# Nanobody substitutions against a Streptosporangium homeodomain-like protein

The target is a homeodomain-like domain-containing protein from Streptosporangium.

Target sequence: MTEPERVPFLVPDHVTQLIREHLVCITEIAERTQVTKQAVSQWVDRYPEFADLIVVELGRGPLFWWPQVQALLAELGVPNRKAAEAQKKRHGRQGARS

Starting nanobody, numbered sequentially along the chain: EVQLVESGGGLVEAGGSLRLSCVASGLIRRIIVMAWFRQVPGQEREFVSHIIWQLGTTYYADSVKGRFTISRDNAKNAMYLQMNELKPDDTAVYYCAASTPLSLRVLSPEAYQFWGQGTQVTVSS

Co-folded model of the target and the binder:
Amino acid sequence: MTEPERVPFLVPDHVTQLIREHLVCITEIAERTQVTKQAVSQWVDRYPEFADLIVVELGRGPLFWWPQVQALLAELGVPNRKAAEAQKKRHGRQGARS
Amino acid sequence: EVQLVESGGGLVEAGGSLRLSCVASGLIRRIIVMAWFRQVPGQEREFVSHIIWQLGTTYYADSVKGRFTISRDNAKNAMYLQMNELKPDDTAVYYCAASTPLSLRVLSPEAYQFWGQGTQVTVSS
């Protein structure tokens, strides 16, 4: 009986799904946090804790693990949501309702 | 860096239970995956179970599924392995491991950069 052996280093389906859902670039962080890509890049440059969360550096930019980014943003209070919301009110925007 | 310390090993009769603990310290914010491996002398380390740290998602080797439960305590930075219905074949040194990068090879020891010293589990028949 010779079958293709299930090799221990094969990627389980749940790992593949987690990567699709949670491995994020700067663009995706910006979309999820409702800020510009430049703002996210500035976080990475200014906060050592943020830069420490880079999982891998690619030619197209760094990748992060979203649950870690999300926890750090909450800890740091970044983005400053109250200031961003006040700025939107001064420009007369109806926010992201559209 | 990250330091891992296992505890809870010992001698137990077949059918019994043990609970292993692994406490992480140091730069633990970057841990993505924590895992248990085991090793019998003369054999390679065998994957037992892992947990995706911030998400709580778990995965088990077929040989322990239904008998072992991996869990975590974020407040204590600890991971546990509850081992029930122990068999003589479960006899091994059990290692706690942690990975900071996400690797596609998470069932392989090469995916893990930090290791504990190991704790002996011996199951007598």
């Amino acid at each position: 009986m010779t079958e293709p052996e299930r090799v221990p280093f094969l990627v389980p389906d749940h790992v593949t799904q987690l990567i699709r859902e949670h491995l994020v670039c700067i663009t995706e962080i910006a979309e999820r946090t409702q800020v510009t890509k430049q703002a996210v890049s500035q976080w990475v440059d200014r906060y050592p804790e943020f830069a420490d969360l880079i999982v891998v550096e690619l030619g197209r930019g760094p990748l992060f693990w979203w649950p870690q980014v999300q926890a750090l943003l909450a800890e740091l209070g970044v983005p400053n949501r109250k200031a961003a919301e006040a700025q939107k009110k001064r420009h007369g925007r109806q926010g992201a309702r559209s | 860096e990250v330091q891992l310390v296992e505890s809870g090993g010992g001698l137990v009769e077949a059918g019994g239970s043990l609970r292993l603990s692994c406490v992480a310290s140091g730069l633990i914010r970057r841990i993505i995956v924590m895992a248990w491996f085991r090793q019998v002398p003369g054999q390679e380390r065998e994957f037992v179970s892992h947990i995706i740290w911030q998400l709580g998602t778990t995965y088990y080797a077929d040989s322990v599924k239904g008998r072992f439960t991996i869990s975590r305590d974020n407040a204590k930075n600890a991971m546990y392995l509850q081992m029930n219905e122990l068999k003589p074949d479960d006899t091994a040194v059990y290692y706690c491991a942690a990975s900071t990068p996400l690797s596609l090879r998470v069932l392989s020891p090469e995916a893990y950069q930090f290791w504990g010293q190991g704790t002996q589990v011996t199951v007598s028949s």

All structures and binding effects here are computed, and would need confirming by experiment.

1. The first variant makes Q54D in the binder's CDR2. The starting design has no reliable pose, so Gln54 has no assignable partner. The prediction is essentially unchanged, and the starting design remains the incumbent. The complex is still unresolved with aspartate, leaving no contacts to interpret.

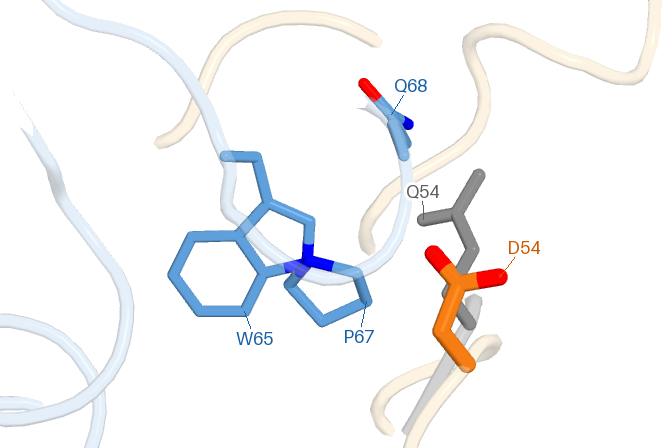
Q54D beside target Trp65, Pro67 and Gln68, with the old side chain gray, the new one orange and target residues blue. Each close-up shows one of several predicted models, with close polar atoms joined by dashes; the text goes by what most predictions agree on, which may be fewer bonds.

2. I32P in CDR1, Q54A in CDR2 and L107N in CDR3 come together, all at residues without established contacts. The variant comes out behind in the prediction and is dropped. It too lacks a credible pose. Proline restricts the backbone and asparagine removes a hydrophobic side chain, but no single cause can be identified.

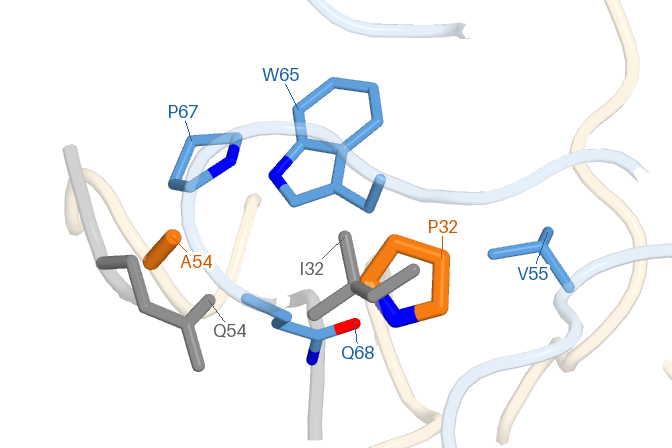
I32P and Q54A near target Val55, Trp65, Pro67 and Gln68.

3. Q54L replaces the same unplaced glutamine with leucine. This variant is predicted to bind better and becomes the incumbent. A defined pose emerges, with binder Leu54 against target Pro67 and Gln68. A proline ring offers a nonpolar surface, which leucine probably covers more favorably than glutamine or aspartate can.

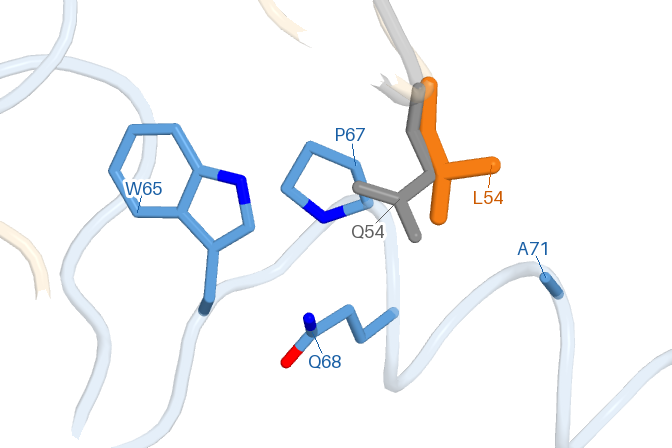
Q54L with target Trp65, Pro67, Gln68 and Ala71.

4. R29K alters a CDR1 arginine that lies against target Glu49, Leu53 and Leu72 and forms a salt bridge with Glu75. The prediction hardly moves, so Arg29 stays. Lysine keeps the salt bridge but loses the packing, which suggests that the positive charge matters more than the side chain's shape.

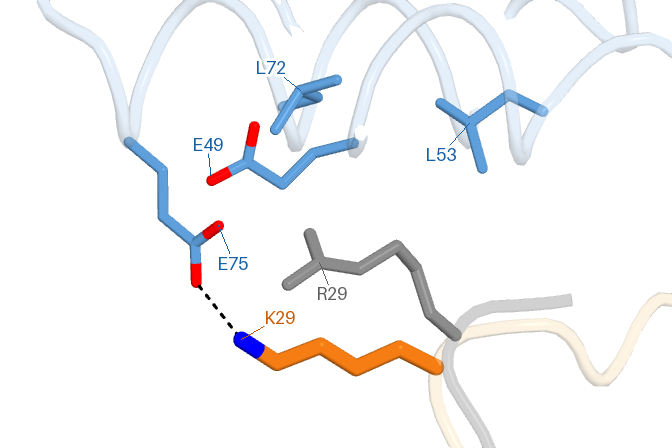
R29K with target Glu49, Leu53, Leu72 and Glu75.

5. V106F enlarges a CDR3 valine that only grazes target Val15. Predicted binding is about the same, and the incumbent stands. Phenylalanine finds no lasting partner, so the extra hydrophobic surface apparently goes unused.

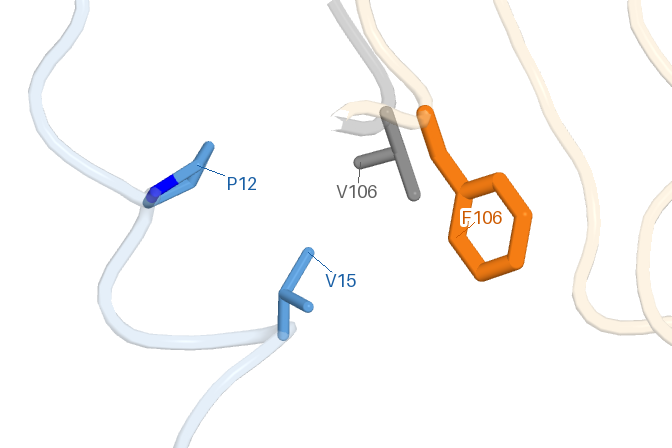
V106F near target Pro12 and Val15.

6. The next variant combines I31N, L54V and Y59R. In the incumbent, the backbone of Ile31 hydrogen-bonds to target Gln68, Leu54 covers target Pro67 and Gln68, and Tyr59 rests on target His14. It comes out far behind in the prediction and is discarded. No dependable pose survives. Valine may be too short to replace leucine, and arginine may poorly replace an aromatic ring against histidine, but the effects cannot be separated.

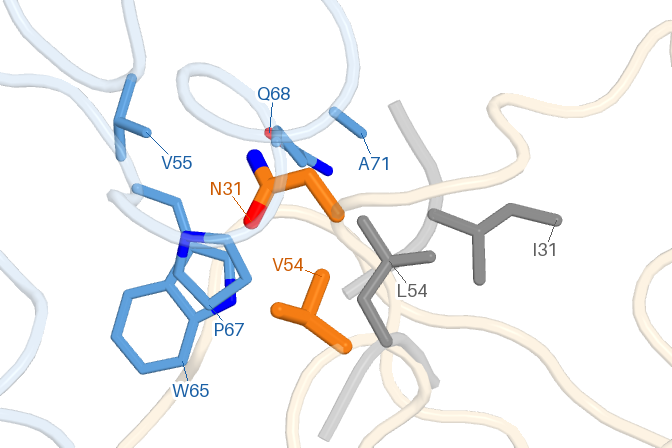
I31N and L54V, overlaid on the earlier pose, near target Trp65, Pro67 and Gln68.

7. L55F changes a CDR2 leucine that contacts target His22 and Pro67. The variant is predicted to bind worse, and Leu55 is kept. The pose becomes uncertain. Both side chains are hydrophobic, so the likely difficulty is fitting a broad, rigid ring into this space.

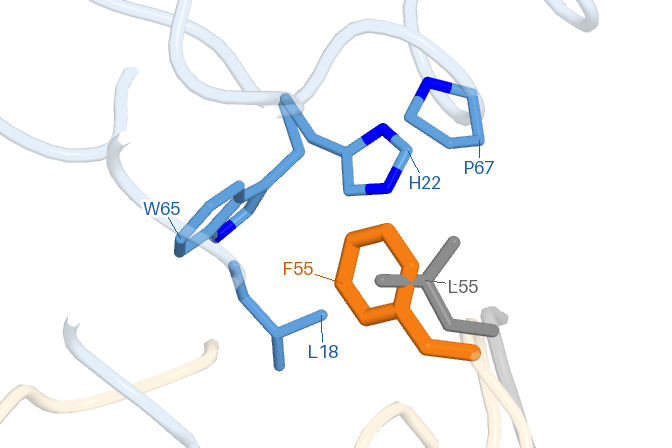
L55F with target Leu18, His22, Trp65 and Pro67.

8. Q113E puts a negative charge at a CDR3 position with no persistent target contact. The variant is level with the incumbent in the prediction and is not adopted. Glutamate also stays clear of the target, which probably explains the indifference.

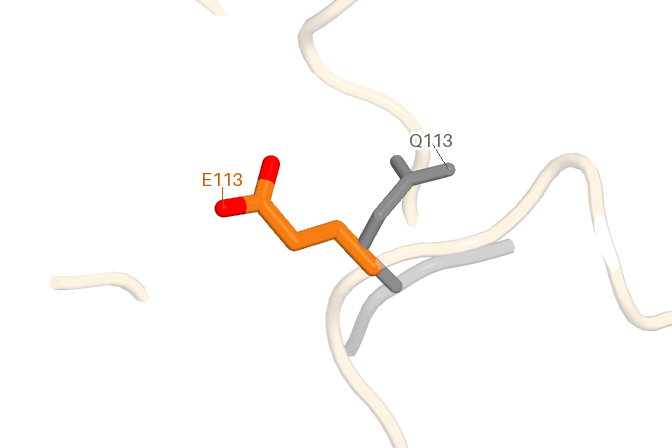
Q113E, with no target residue close enough to be drawn.

9. L102V shortens a CDR3 leucine that touches target Trp65. The prediction shows no real difference, and Leu102 remains. Valine contacts target Ile19 and Val55 as well as Trp65, so a longer list of neighbors need not mean better predicted binding.

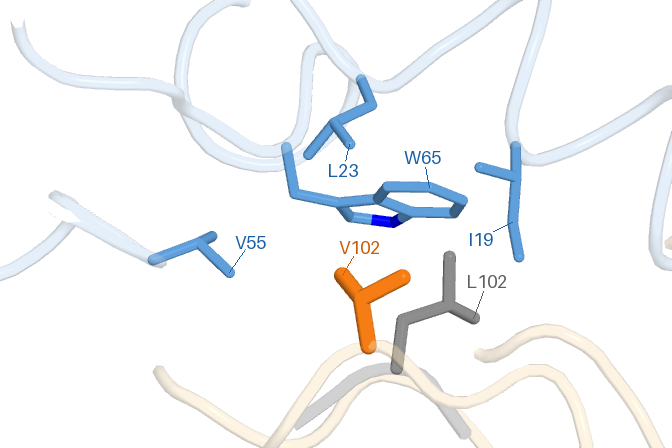
L102V with target Ile19, Leu23, Val55 and Trp65.

10. L54E puts glutamate in place of the leucine on target Pro67 and Gln68. This variant comes out behind in the prediction and is set aside. The model no longer settles on a pose. As with glutamine and aspartate, a polar tip seems a poor match for the proline ring.

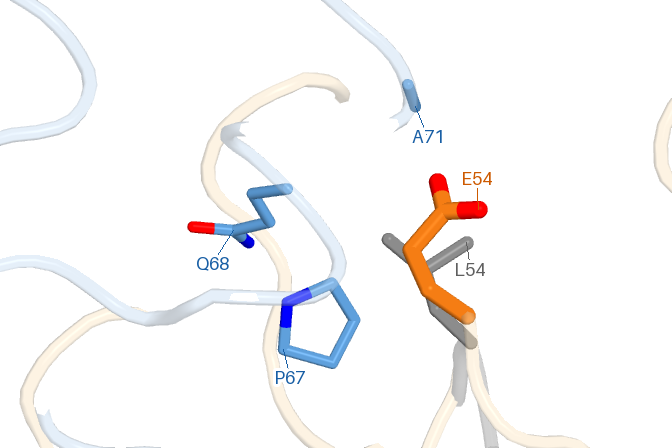
L54E with target Pro67, Gln68 and Ala71.

11. I52W introduces tryptophan in CDR2, where isoleucine touches target Leu18. The variant is predicted to bind far better and takes over as the incumbent. Binder Trp52 spans target Val15, Leu18 and Trp65, while binder Leu55 and Thr57 also gain contact with Leu18. The large indole probably fills a hydrophobic patch that isoleucine only partly covered.

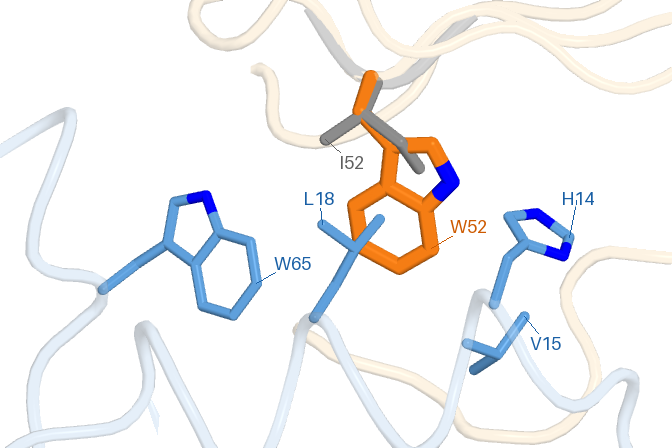
I52W with target His14, Val15, Leu18 and Trp65.

12. P101L, L102Q and R105E all fall in CDR3. Pro101 has no stable contact, Leu102 now lies against target Ile19, Leu23 and Trp65, and Arg105 just brushes target Phe9. The variant comes out far ahead in the prediction, and all three substitutions pass into the new incumbent. Leu101 meets target Trp65, Gln102 hydrogen-bonds to the backbone of target Val55, and Glu105 rests against target Phe9. Elsewhere, binder Arg30 gains packing against target Asp52, while binder Leu55 and Thr57 leave target Leu18. Plausibly Leu101 takes over covering the tryptophan while Gln102 satisfies a strand's backbone, though no substitution can be credited alone.

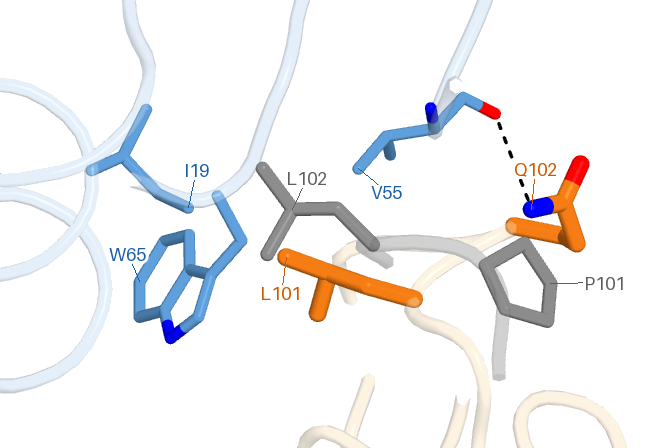
P101L and L102Q, with the old binder overlaid on the new pose, near target Ile19, Val55 and Trp65.

13. R30Q, L54M and L55M are tried together. Binder Arg30 lies against target Asp52, hydrogen-bonds to that residue's backbone, and uses its own backbone to bond to target Gln68. Binder Leu54 touches target Pro67 and Gln68, and Leu55 touches His22 and Pro67. Predicted binding is worse, so the incumbent holds. Gln30 keeps the hydrogen bonds but loses the packing, Met54 retains only Pro67, and Met55 adds target Leu18 and Trp65. Binder Thr57 regains target Leu18, while binder Leu104 loses target Val11. The lost packing, the missing charge near Asp52 or methionine's flexibility could each contribute.

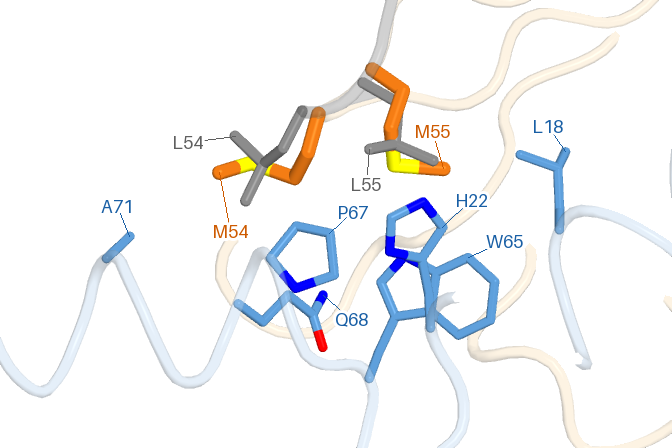
L54M and L55M with target Leu18, His22, Trp65, Pro67 and Gln68.

14. L107Y replaces a CDR3 leucine resting on target Pro12. The prediction is much the same, and leucine is retained. Tyrosine keeps Pro12 and both touches and hydrogen-bonds to target His14, but binder His50 loses its own bond to His14. One hydrogen bond appears simply to replace another.

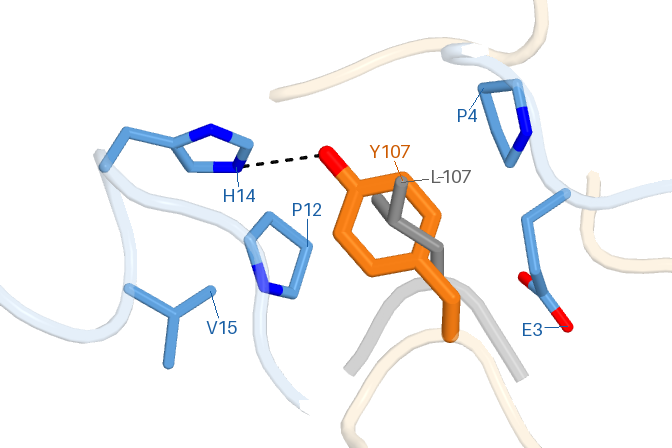
L107Y with target Pro12, His14 and Val15.

15. S99A removes the hydroxyl from a CDR3 serine that has no sustained contact with the target. The variant comes out neither ahead nor behind in the prediction, and Ser99 stays. Alanine also makes no steady contact, and although binder Leu101 picks up target Ile19, this brings no evident benefit.

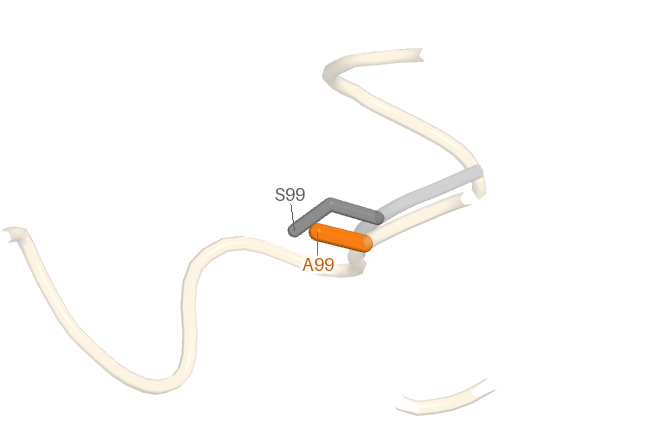
S99A, with no target residue near enough to be shown.

16. R30H, Y59S and L101M alter all three binder loops: Arg30 engages target Asp52 and Gln68, Tyr59 lies on target His14, and Leu101 on target Trp65. The variant is predicted to bind far worse and is dropped. Its pose cannot be trusted. Histidine lacks arginine's reach and serine lacks tyrosine's ring, so several supports may weaken at once, but their shares are unknown.

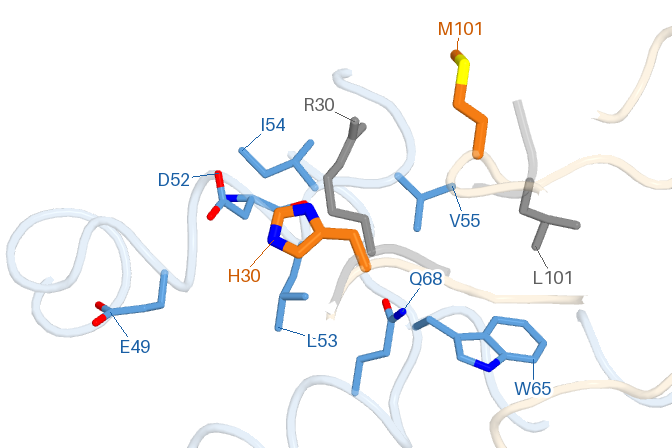
R30H and L101M, overlaid on the earlier pose, near target Asp52, Trp65 and Gln68.

17. L101D places aspartate where the binder's leucine meets target Trp65. The variant falls far behind in the prediction, leaving the incumbent in place. No convincing pose remains. This single substitution shows how sensitive position 101 is, probably because it both removes nonpolar packing and pushes a carboxylate into hydrophobic surroundings.

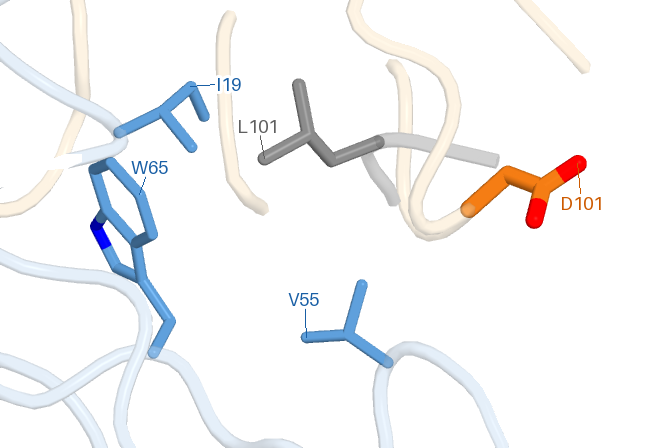
L101D, overlaid on the earlier pose, near target Ile19, Val55 and Trp65.

The best design overall is variant 12, carrying I52W, Q54L, P101L, L102Q and R105E. It is predicted to bind far better than the starting nanobody, and its interface is modelled with confidence.

Final sequence: EVQLVESGGGLVEAGGSLRLSCVASGLIRRIIVMAWFRQVPGQEREFVSHIWWLLGTTYYADSVKGRFTISRDNAKNAMYLQMNELKPDDTAVYYCAASTLQSLEVLSPEAYQFWGQGTQVTVSS

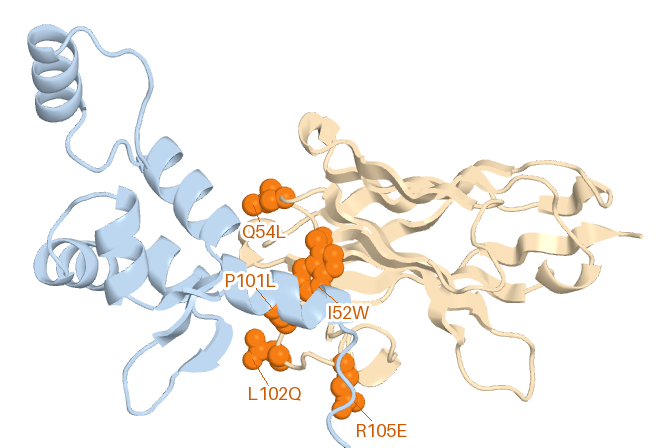
The final complex, with the target pale blue, the binder pale orange and side chains that differ from the start as orange spheres.

The predictions favor a binder that covers the target's hydrophobic surface with well-fitted side chains. The clearest preferences are a large aromatic at binder position 52 for target Val15, Leu18 and Trp65, and leucine at 54 and 55 around target Pro67. Leucine at binder position 101 adds cover for Trp65, as does binder Ile32, while binder Leu104 meets target Val11 and Ile19.

Polar contacts surround this core, though their individual value is less certain. Binder position 29 takes arginine or lysine opposite target Glu75, binder Arg30 engages target Asp52, and the CDR1 backbone bonds to target Gln68. Binder Gln102 reaches the backbone of target Val55, and binder His50 and Tyr59 meet target His14.

The predictions argue against acidic residues at binder positions 54 and 101 and against phenylalanine at 55. Both variants replacing Tyr59, and both replacing Arg30, also fare worse, although always alongside other substitutions. Extra bulk at 106 or 107, and the small changes tried away from the target at 99 and 113, bring no predicted gain.